# Mutational analysis of a minibinder against a DUF6916 domain-containing protein

The target was a DUF6916 domain-containing protein from Comamonadaceae.

Target sequence: MTVELKRQDFMADAVAGLAFELPDGGRLALAVAELRDLPPISSRKEPFAVVLQGPANPAYAQGIVPLLHPVHGRCDVFAVPIARDAQKTLYELIFN

Starting binder sequence: SLRKIAEKFADVFLEYIKSKGKLSPEETDGLLKAQAWILWQEVKDEYGLTFEEFVEYLKKVVKER

A model of the two together, with the target as the first chain:
């Protein structure tokens, strides 16, 4: 599938310009804070979880959000805010 | 089969949330849906399920554990 993101899509060469798209068309810049391998559910995948760090505000609530990937363009991903403080919001994405 | 996929999902999900430590019920629900979202993209055409139907089925199987 053209929208299937892989672990390598979140590694250093691929992450410049990674962002969520805001409703007004702006960008919410992201950095990769963590990558973690997961056990397979399907034998055809190398599943992983990624934690993305963005600014404290604005922040998305959990749900489907548009991720702007420098290689793949706009991809809908399910994001879960898992931590937030005065400086940052962390989002967990799971690709299994 | 859909049942076998859901049983494997439940094993992986339960181990994953255990590894995360203490989570709110909302965070737990969110992580279940996050894992379900990608899996659903792969199975939806074969089984004819909406995302919401798939999530409800997965929750049922997780609860049986």
């Amino acid at each position: 599938m053209t929208v299937e993101l892989k672990r390598q899509d979140f590694m250093a060469d691929a992450v410049a310009g990674l962002a969520f798209e805001l409703p007004d068309g702006g960008r919410l810049a992201l950095a990769v804070a963590e990558l973690r391998d997961l056990p397979p559910i399907s034998s055809r995948k190398e599943p992983f979880a990624v934690v993305l760090q963005g600014p404290a505000n604005p922040a998305y609530a959990q749900g489907i959000v548009p991720l702007l990937h420098p290689v793949h363009g706009r991809c809908d991903v399910f994001a879960v805010p898992i931590a937030r403080d005065a400086q940052k919001t962390l989002y967990e994405l799971i690709f299994n | 089969s859909l049942r076998k996929i859901a049983e494997k999902f439940a094993d992986v999900f339960l181990e994953y949330i255990k590894s995360k430590g203490k989570l709110s019920p909302e965070e737990t629900d969110g992580l279940l849906k996050a894992q379900a979202w990608i899996l659903w993209q792969e199975v939806k055409d074969e089984y004819g399920l909406t995302f919401e139907e798939f999530v409800e089925y997965l929750k049922k199987v997780v609860k049986e554990r």

All structures were generated computationally, and the effects on binding were predicted from those models rather than measured.

## Round 1: E26R+E27R

Predicted affinity decreased when E26R+E27R was introduced into helix 2 of the starting binder. Arg27 packed against target Ile82 and hydrogen-bonded to its backbone, but position 26 lost its backbone hydrogen bond to target Gln62. Binder Lys20 also lay close to the like-charged target Arg36. These costs may have outweighed the new contacts, and the starting design remained the current lead.

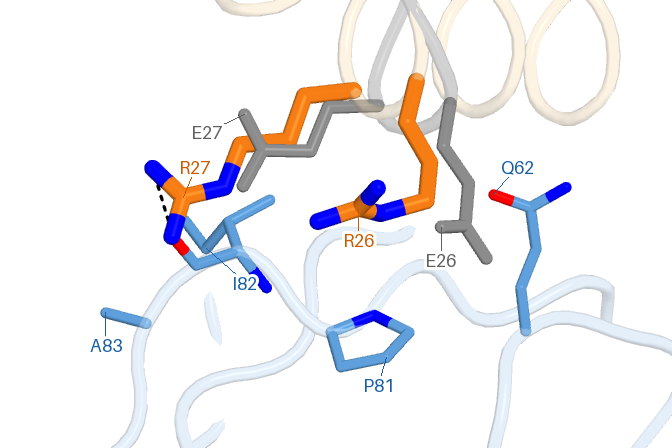
E26R+E27R near target Gln62, Pro81 and Ile82, with old side chains in gray, new ones in orange and target residues in blue. Only one of the repeated predictions is pictured each time, with dashes for its possible hydrogen bonds; some don't hold up in repeat predictions, and the text doesn't count them.

## Round 2: E27I

E27I increased predicted affinity. Glu27 had only grazed target Val80, Pro81 and Ile82, whereas Ile27 packed against Ile82, suggesting that this nonpolar patch suited a hydrocarbon side chain better than a carboxylate. Binder Phe51 also gained contact with target Phe78, although the backbone hydrogen bond from Glu26 to target Gln62 was lost. The variant became the current lead.

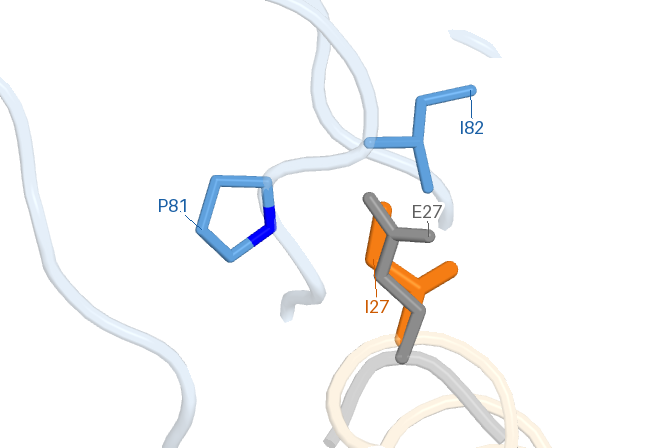
E27I beside target Pro81 and Ile82.

## Round 3: Y16E+Q35R

Y16E+Q35R was computed to be unfavorable and was discarded. Tyr16, in helix 1, had contacted target Arg36, Leu38, Ala49, Glu92 and Ile94 and hydrogen-bonded to Glu92. Glu16 gave up these contacts and put a negative charge beside that glutamate, while binder Ser19 lost its hydrogen bond to target Arg36. In helix 2, Arg35 reached target Leu38 and exchanged a backbone hydrogen bond to Asn96 for a bond to the Pro39 backbone. Loss of the tyrosine was the likelier cause, although it was not isolated.

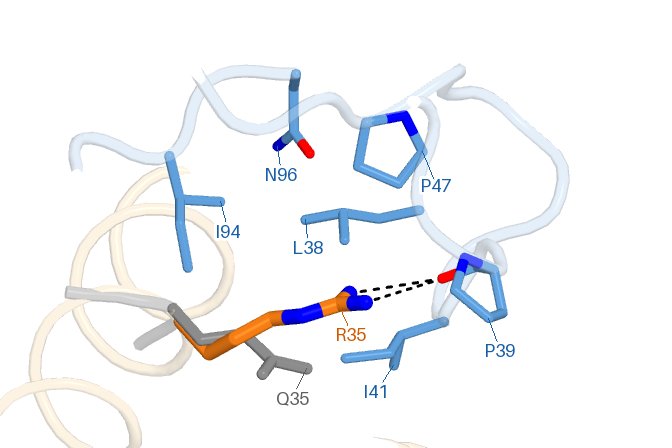
Q35R among target Leu38, Pro39, Ile41, Ile94 and Asn96.

## Round 4: W37Y

Predicted affinity was essentially unchanged by W37Y. The helix 2 tyrosine kept the contacts that tryptophan had made with target Ile64 and Phe78 and added Val77. A single aromatic ring therefore appeared sufficient for this hydrophobic surface. The current lead kept Trp37.

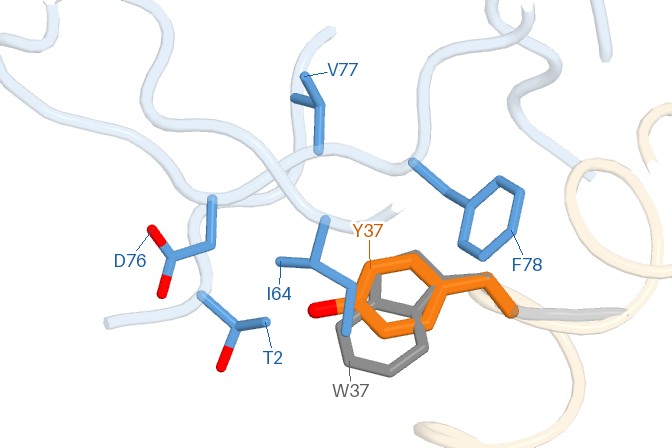
W37Y next to target Ile64, Val77 and Phe78.

## Round 5: Y16F+L39Y

Y16F+L39Y was computed to be neutral and was not adopted. Lacking the hydroxyl, Phe16 lost the hydrogen bond to target Glu92 and packed only against Leu38 and Ile94. In helix 2, Leu39 had rested on target Ile41, whereas Tyr39 merely brushed Ser42 and Asn96. Binder Lys8 and Phe9 also lost contact with Ile41. New packing, including binder Glu15 on target Ile41 and binder Leu31 on target Ile94, may have compensated.

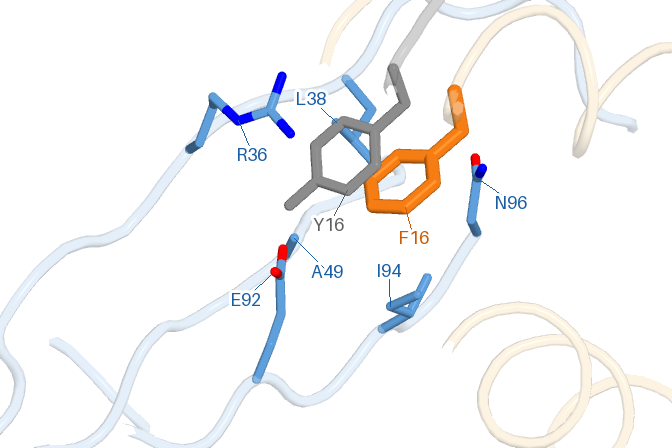
Y16F with target Arg36, Leu38, Ala49, Glu92 and Ile94.

## Round 6: W37Y+I38N

W37Y+I38N was predicted to stabilize the complex. Tyr37 again lay against target Ile64, Val77 and Phe78. Next to it, Asn38 preserved the isoleucine's contact with target Phe95 and added a hydrogen bond to the backbone of Ile94. Because W37Y alone had been neutral, the gain pointed to I38N, at least alongside Tyr37, probably because an amide can bond to a strand backbone where isoleucine cannot. Both mutations joined E27I in the current lead.

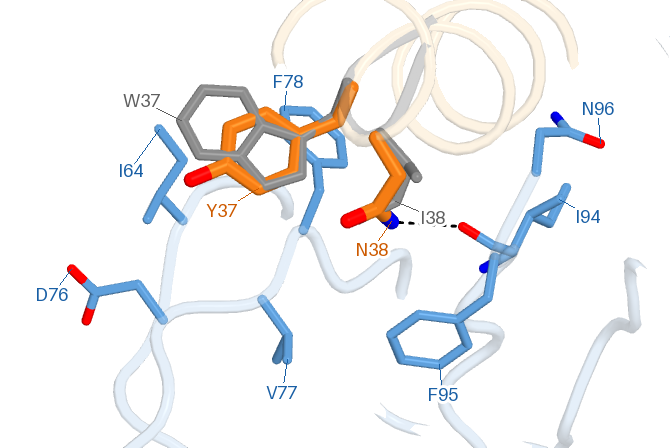
W37Y+I38N facing target Ile64, Phe78, Ile94, Phe95 and Asn96.

## Round 7: K20R+D29P

With K20R+D29P, predicted affinity was lower, and neither mutation was kept. Arg20 maintained the helix 1 salt bridge to target Glu92 but approached the positively charged target Arg36, which lost its contact with binder Tyr16. Asp29 had only skimmed target Gln62, and Pro29 made no lasting contact. Charge repulsion and proline-induced strain in helix 2 were both plausible causes.

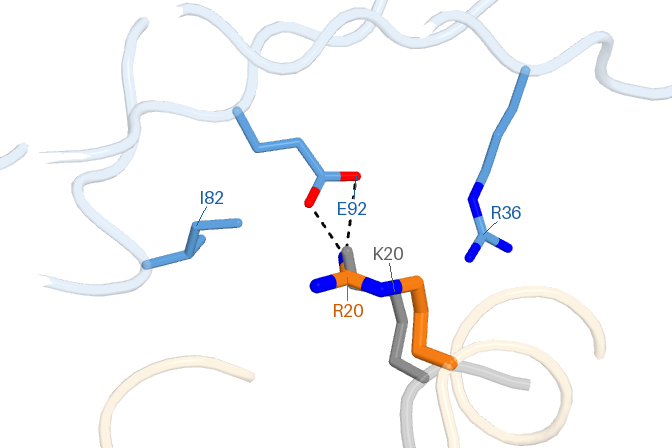
K20R near target Arg36, Ile82 and Glu92.

## Round 8: L14I+Y37F

L14I+Y37F left predicted affinity about the same, so the current lead stood. Position 14, in helix 1, had no persistent target contact with either side chain. Phe37 reproduced the tyrosine's packing on target Ile64, Val77 and Phe78, suggesting that the hydroxyl contributed little. Elsewhere, binder Tyr16 gained contact with target Ala49, and binder Ala34 lost contact with target Phe78.

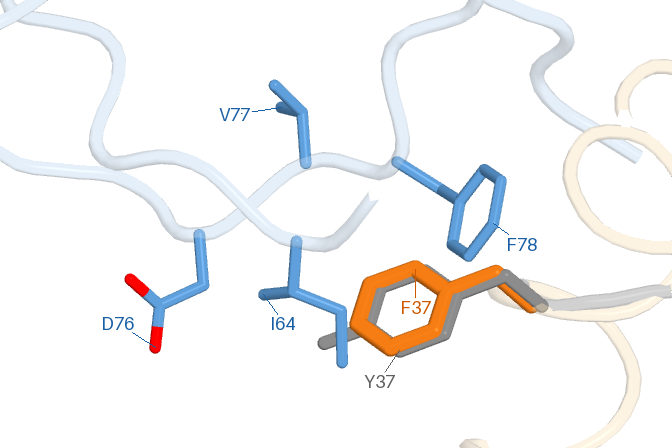
Y37F beside target Ile64, Asp76, Val77 and Phe78.

## Round 9: G30N+Y37F

Predicted affinity decreased sharply with G30N+Y37F, and the pair was rejected. Gly30, in helix 2, had lightly touched target Gln62, Phe78 and Val80, and Asn30 now packed against Gln62 and Val80. Phe37 no longer reached target Val77, nor binder Tyr16 target Arg36. Since Y37F had been tolerated in round 8, G30N was the more likely cause, perhaps because a side chain here prevented the helix from seating closely.

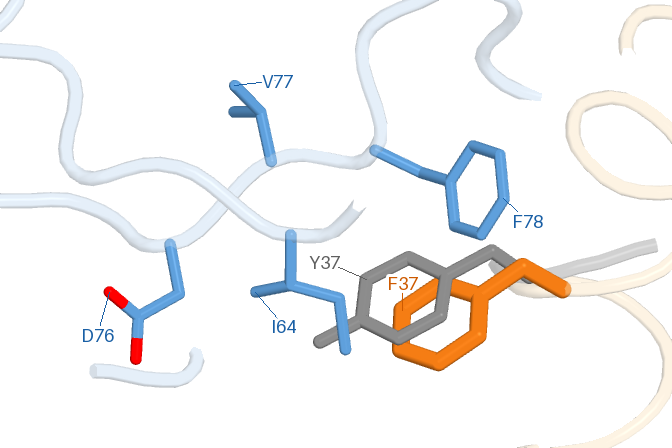
Y37F with target Ile64, Val77 and Phe78.

## Round 10: K33R

K33R had no appreciable effect on predicted affinity. Lysine and arginine at this helix 2 position both lay against target Phe78, presumably because either long, cationic side chain can cover an aromatic ring. The current lead retained Lys33.

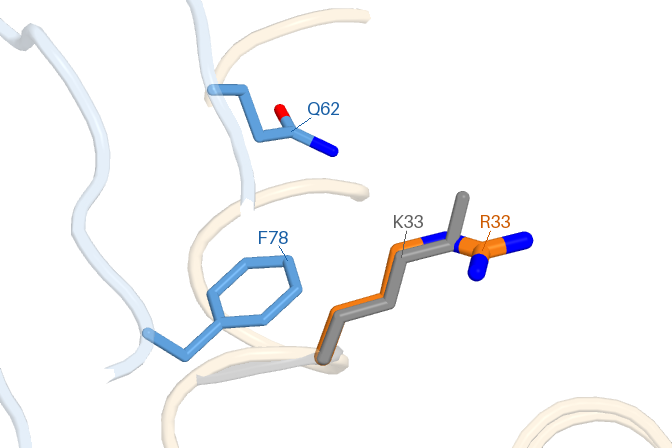
K33R near target Gln62 and Phe78.

## Round 11: G30L+Y37G

G30L+Y37G was computed to be strongly unfavorable and was dropped. The variant could not be placed reliably on the target, so its contacts were unknown. Judging from the current lead, Gly37 removed the ring covering target Ile64, Val77 and Phe78, while Leu30 added bulk where helix 2 passed close to the target. Either change could have disrupted the interface.

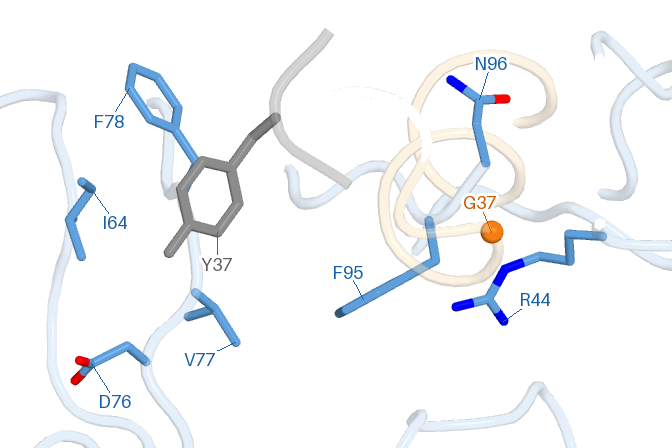
Y37G, with the variant superimposed on the earlier design's pose, near target Ile64, Val77 and Phe78.

## Round 12: Q35W

Predicted affinity held steady with Q35W. Trp35 preserved the glutamine's packing on target Ile41 and Ile94 and the backbone hydrogen bond to Asn96, and it extended to Leu38. Binder Ile5 and Leu39 gained contacts with target Ser42 and Asn96, respectively, while Tyr37 lost target Val77. The extra packing brought no net computed benefit, and the current lead was unchanged.

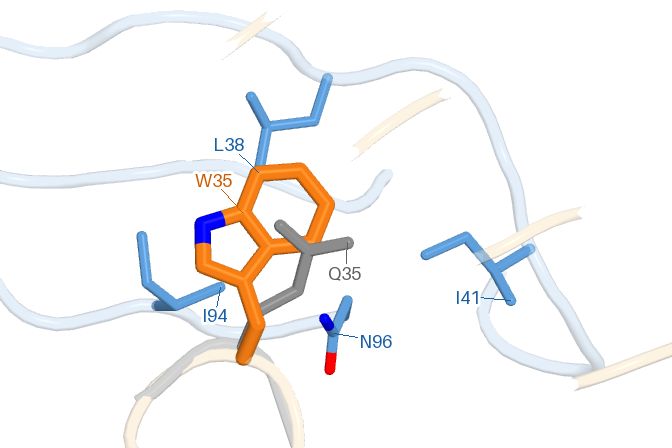
Q35W among target Leu38, Ile41, Ile94 and Asn96.

## Round 13: Y37A+E42K

Y37A+E42K was predicted to destabilize the complex substantially and was set aside. Ala37 kept only a marginal contact with target Phe78, which also lost its packing with binder Phe51. Further along helix 2, Glu42 had hydrogen-bonded to target Ser42 and Ser43, whereas Lys42 lost those bonds and sat near the positive charge of target Arg44. Both the uncovered hydrophobic patch and the charge reversal probably contributed, but their effects were not separated.

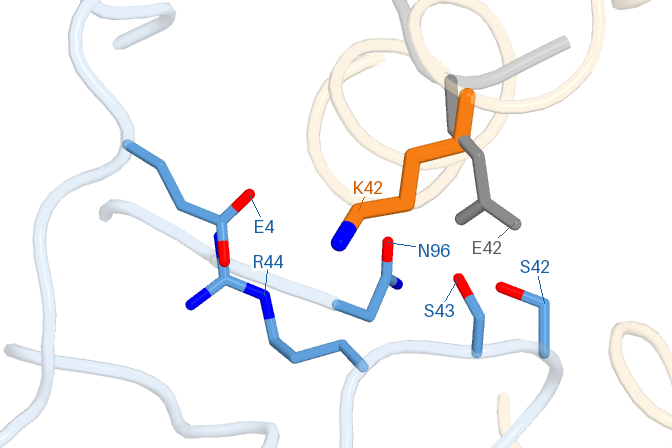
E42K beside target Ser42, Ser43 and Arg44.

## Round 14: V12W+Y37F

Predicted affinity was much lower for V12W+Y37F, leaving the current lead in place. Val12, in helix 1, had fitted against target Pro39 and Ile41. Trp12 contacted target Leu38, Ile41 and Asn96 and hydrogen-bonded to the Pro39 backbone. However, binder Lys8 lost its packing on Ile41, binder Tyr16 lost its packing on target Arg36 and Glu92, and binder Lys20 approached the like-charged Arg36. Phe37 kept the tyrosine's contacts, so the bulky indole had probably displaced helix 1.

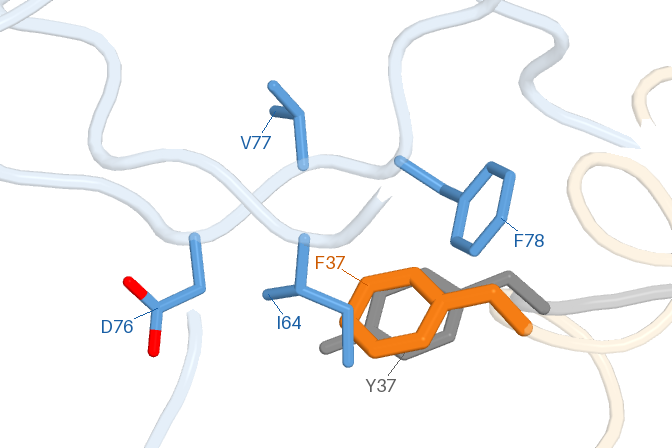
Y37F facing target Ile64, Val77 and Phe78.

## Round 15: K63N

K63N was computed to be neutral. Neither side chain at this helix 3 position made sustained contact with the target, consistent with a site outside the interface. The mutation was not carried forward.

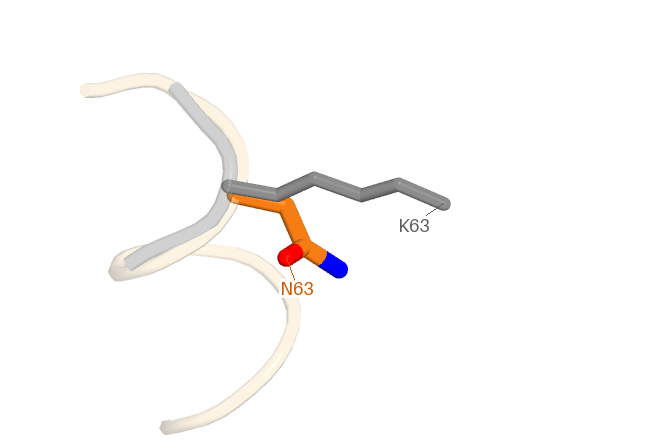
K63N, with no target residue near enough to be shown.

## Round 16: V12A+Y37F

V12A+Y37F decreased predicted affinity and was not retained. Ala12 still touched target Ile41 but no longer reached Pro39, while Phe37 packed as the tyrosine had. Binder Gly30 gained a backbone hydrogen bond to target Gln62, but binder Ala34 and Gln35 lost contact with target Phe78 and Ile41, respectively. Together with round 14, this suggested that the target loop preferred a medium-sized side chain at binder position 12.

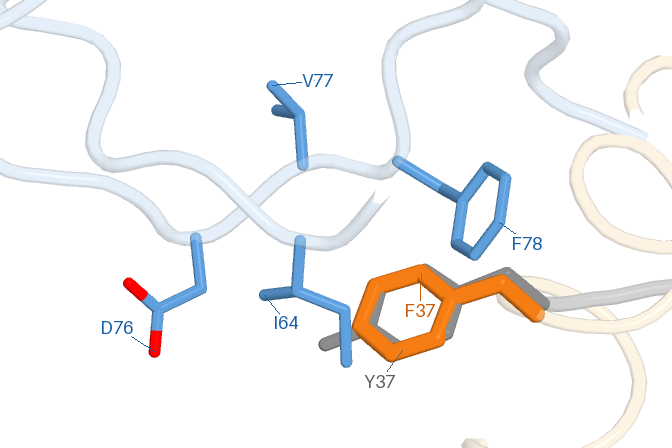
Y37F next to target Ile64, Asp76, Val77 and Phe78.

## Round 17: Q35W+F54S

Predicted affinity was higher with Q35W+F54S, which became the current lead. Trp35 packed against target Leu38, Ile94 and Asn96, giving up the glutamine's Ile41 contact and backbone hydrogen bond. Binder Phe9 gained target Ser42 and Asn96, and binder Tyr16 gained Ala49, although other contacts were lost, including binder Leu39 on target Ile41.

Q35W alone had been neutral on the same background, so F54S appeared to matter, either independently or together with Trp35. Position 54, in helix 3, had no stable target contact before or after, so direct contacts did not explain its role. A shift in the packing of the binder's helices was one possibility.

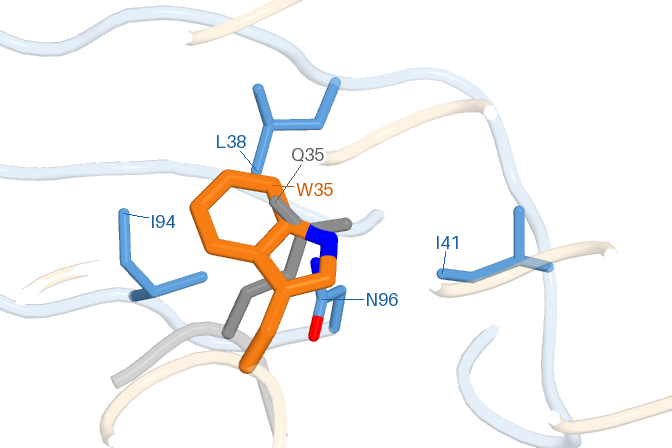
Q35W with target Leu38, Ile41, Ile94 and Asn96.

## Round 18: S19D+D29T

S19D+D29T made little difference to predicted affinity and was not adopted. In helix 1, Asp19 replaced the serine's hydrogen bond to target Arg36 with a salt bridge, while Thr29, like Asp29, scarcely reached target Gln62. Binder Glu26 regained its backbone hydrogen bond to Gln62, but Trp35 lost target Leu38. The cost of desolvating the new charge may have offset the salt bridge.

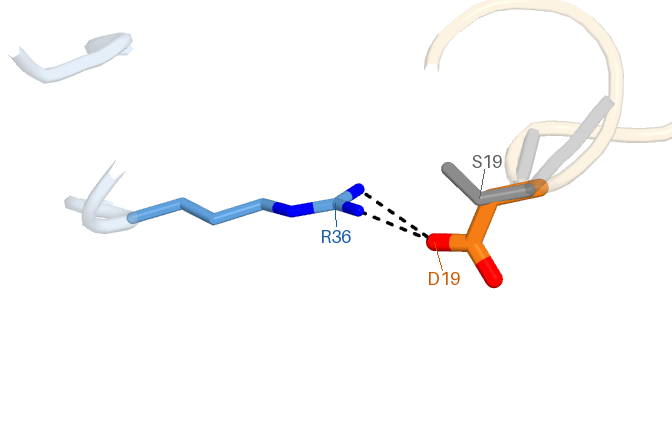
S19D beside target Arg36.

## Round 19: K8Q

K8Q was predicted to destabilize the complex, and the current lead kept Lys8. This helix 1 lysine had packed against target Ile41, probably through its long aliphatic stem, whereas Gln8 made only glancing contact. Binder Phe9 and Glu42 also lost contacts with target Ser42 and Ser43, respectively. A new hydrogen bond from Trp35 to target Asn96 apparently did not make up for the looser fit along this loop.

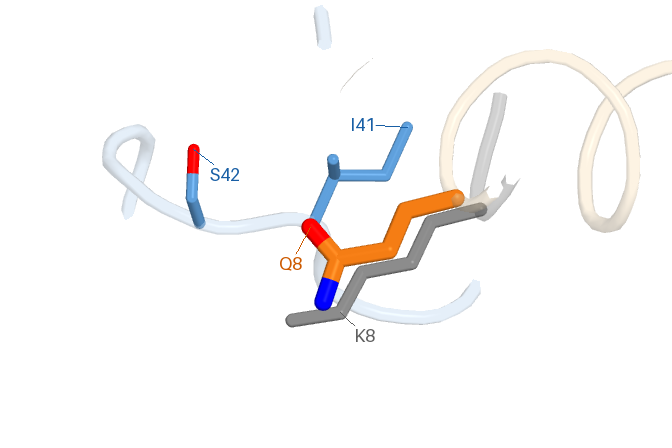
K8Q near target Ile41 and Ser42.

## Final design: E27I+Q35W+W37Y+I38N+F54S

The best design came from round 17 and included the mutations adopted in rounds 2 and 6. Its predicted affinity was much higher than that of the starting binder, and its interface was modelled with confidence.

Final binder sequence: SLRKIAEKFADVFLEYIKSKGKLSPEITDGLLKAWAYNLWQEVKDEYGLTFEESVEYLKKVVKER

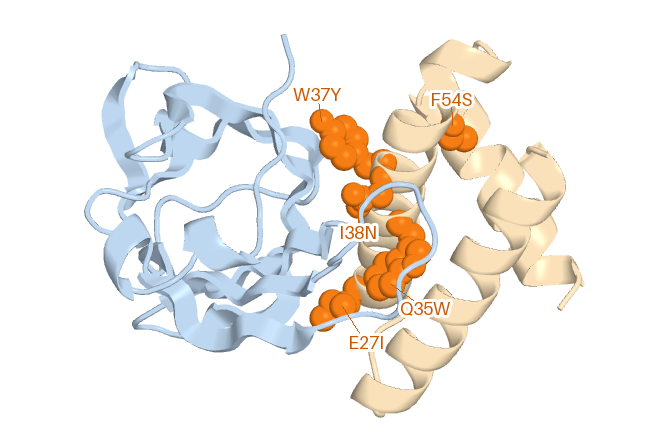
The final complex, with the target in pale blue, the binder in pale orange and side chains that differ from the start as orange spheres.

On binder helix 2, the predictions favored nonpolar packing supported by hydrogen bonds. This meant an aliphatic residue at position 27 against target Ile82, an aromatic ring at 37 over target Ile64 and Phe78, and an asparagine at 38 bonded to the target backbone at Ile94 and Asn96. Binder Leu31, Lys33 and Ala34 supplied further packing, as did Phe51 from helix 3, and binder Glu42 hydrogen-bonded to target Ser43. Tryptophan at 35 was favorable only when accompanied by F54S.

On helix 1, the predictions favored keeping the long side chain of Lys8 and the compact Val12 against the target loop around Ile41. They also favored an aromatic residue at 16 over target Leu38 and Ile94, with binder Ser19 and Lys20 paired with target Arg36 and Glu92, respectively.

The predictions argued against replacing binder Gly30 with larger residues, removing the ring at 37, making position 12 much larger or smaller, and placing like charges near target Arg36, Arg44 or Glu92, although these cautions were inferred from paired mutations.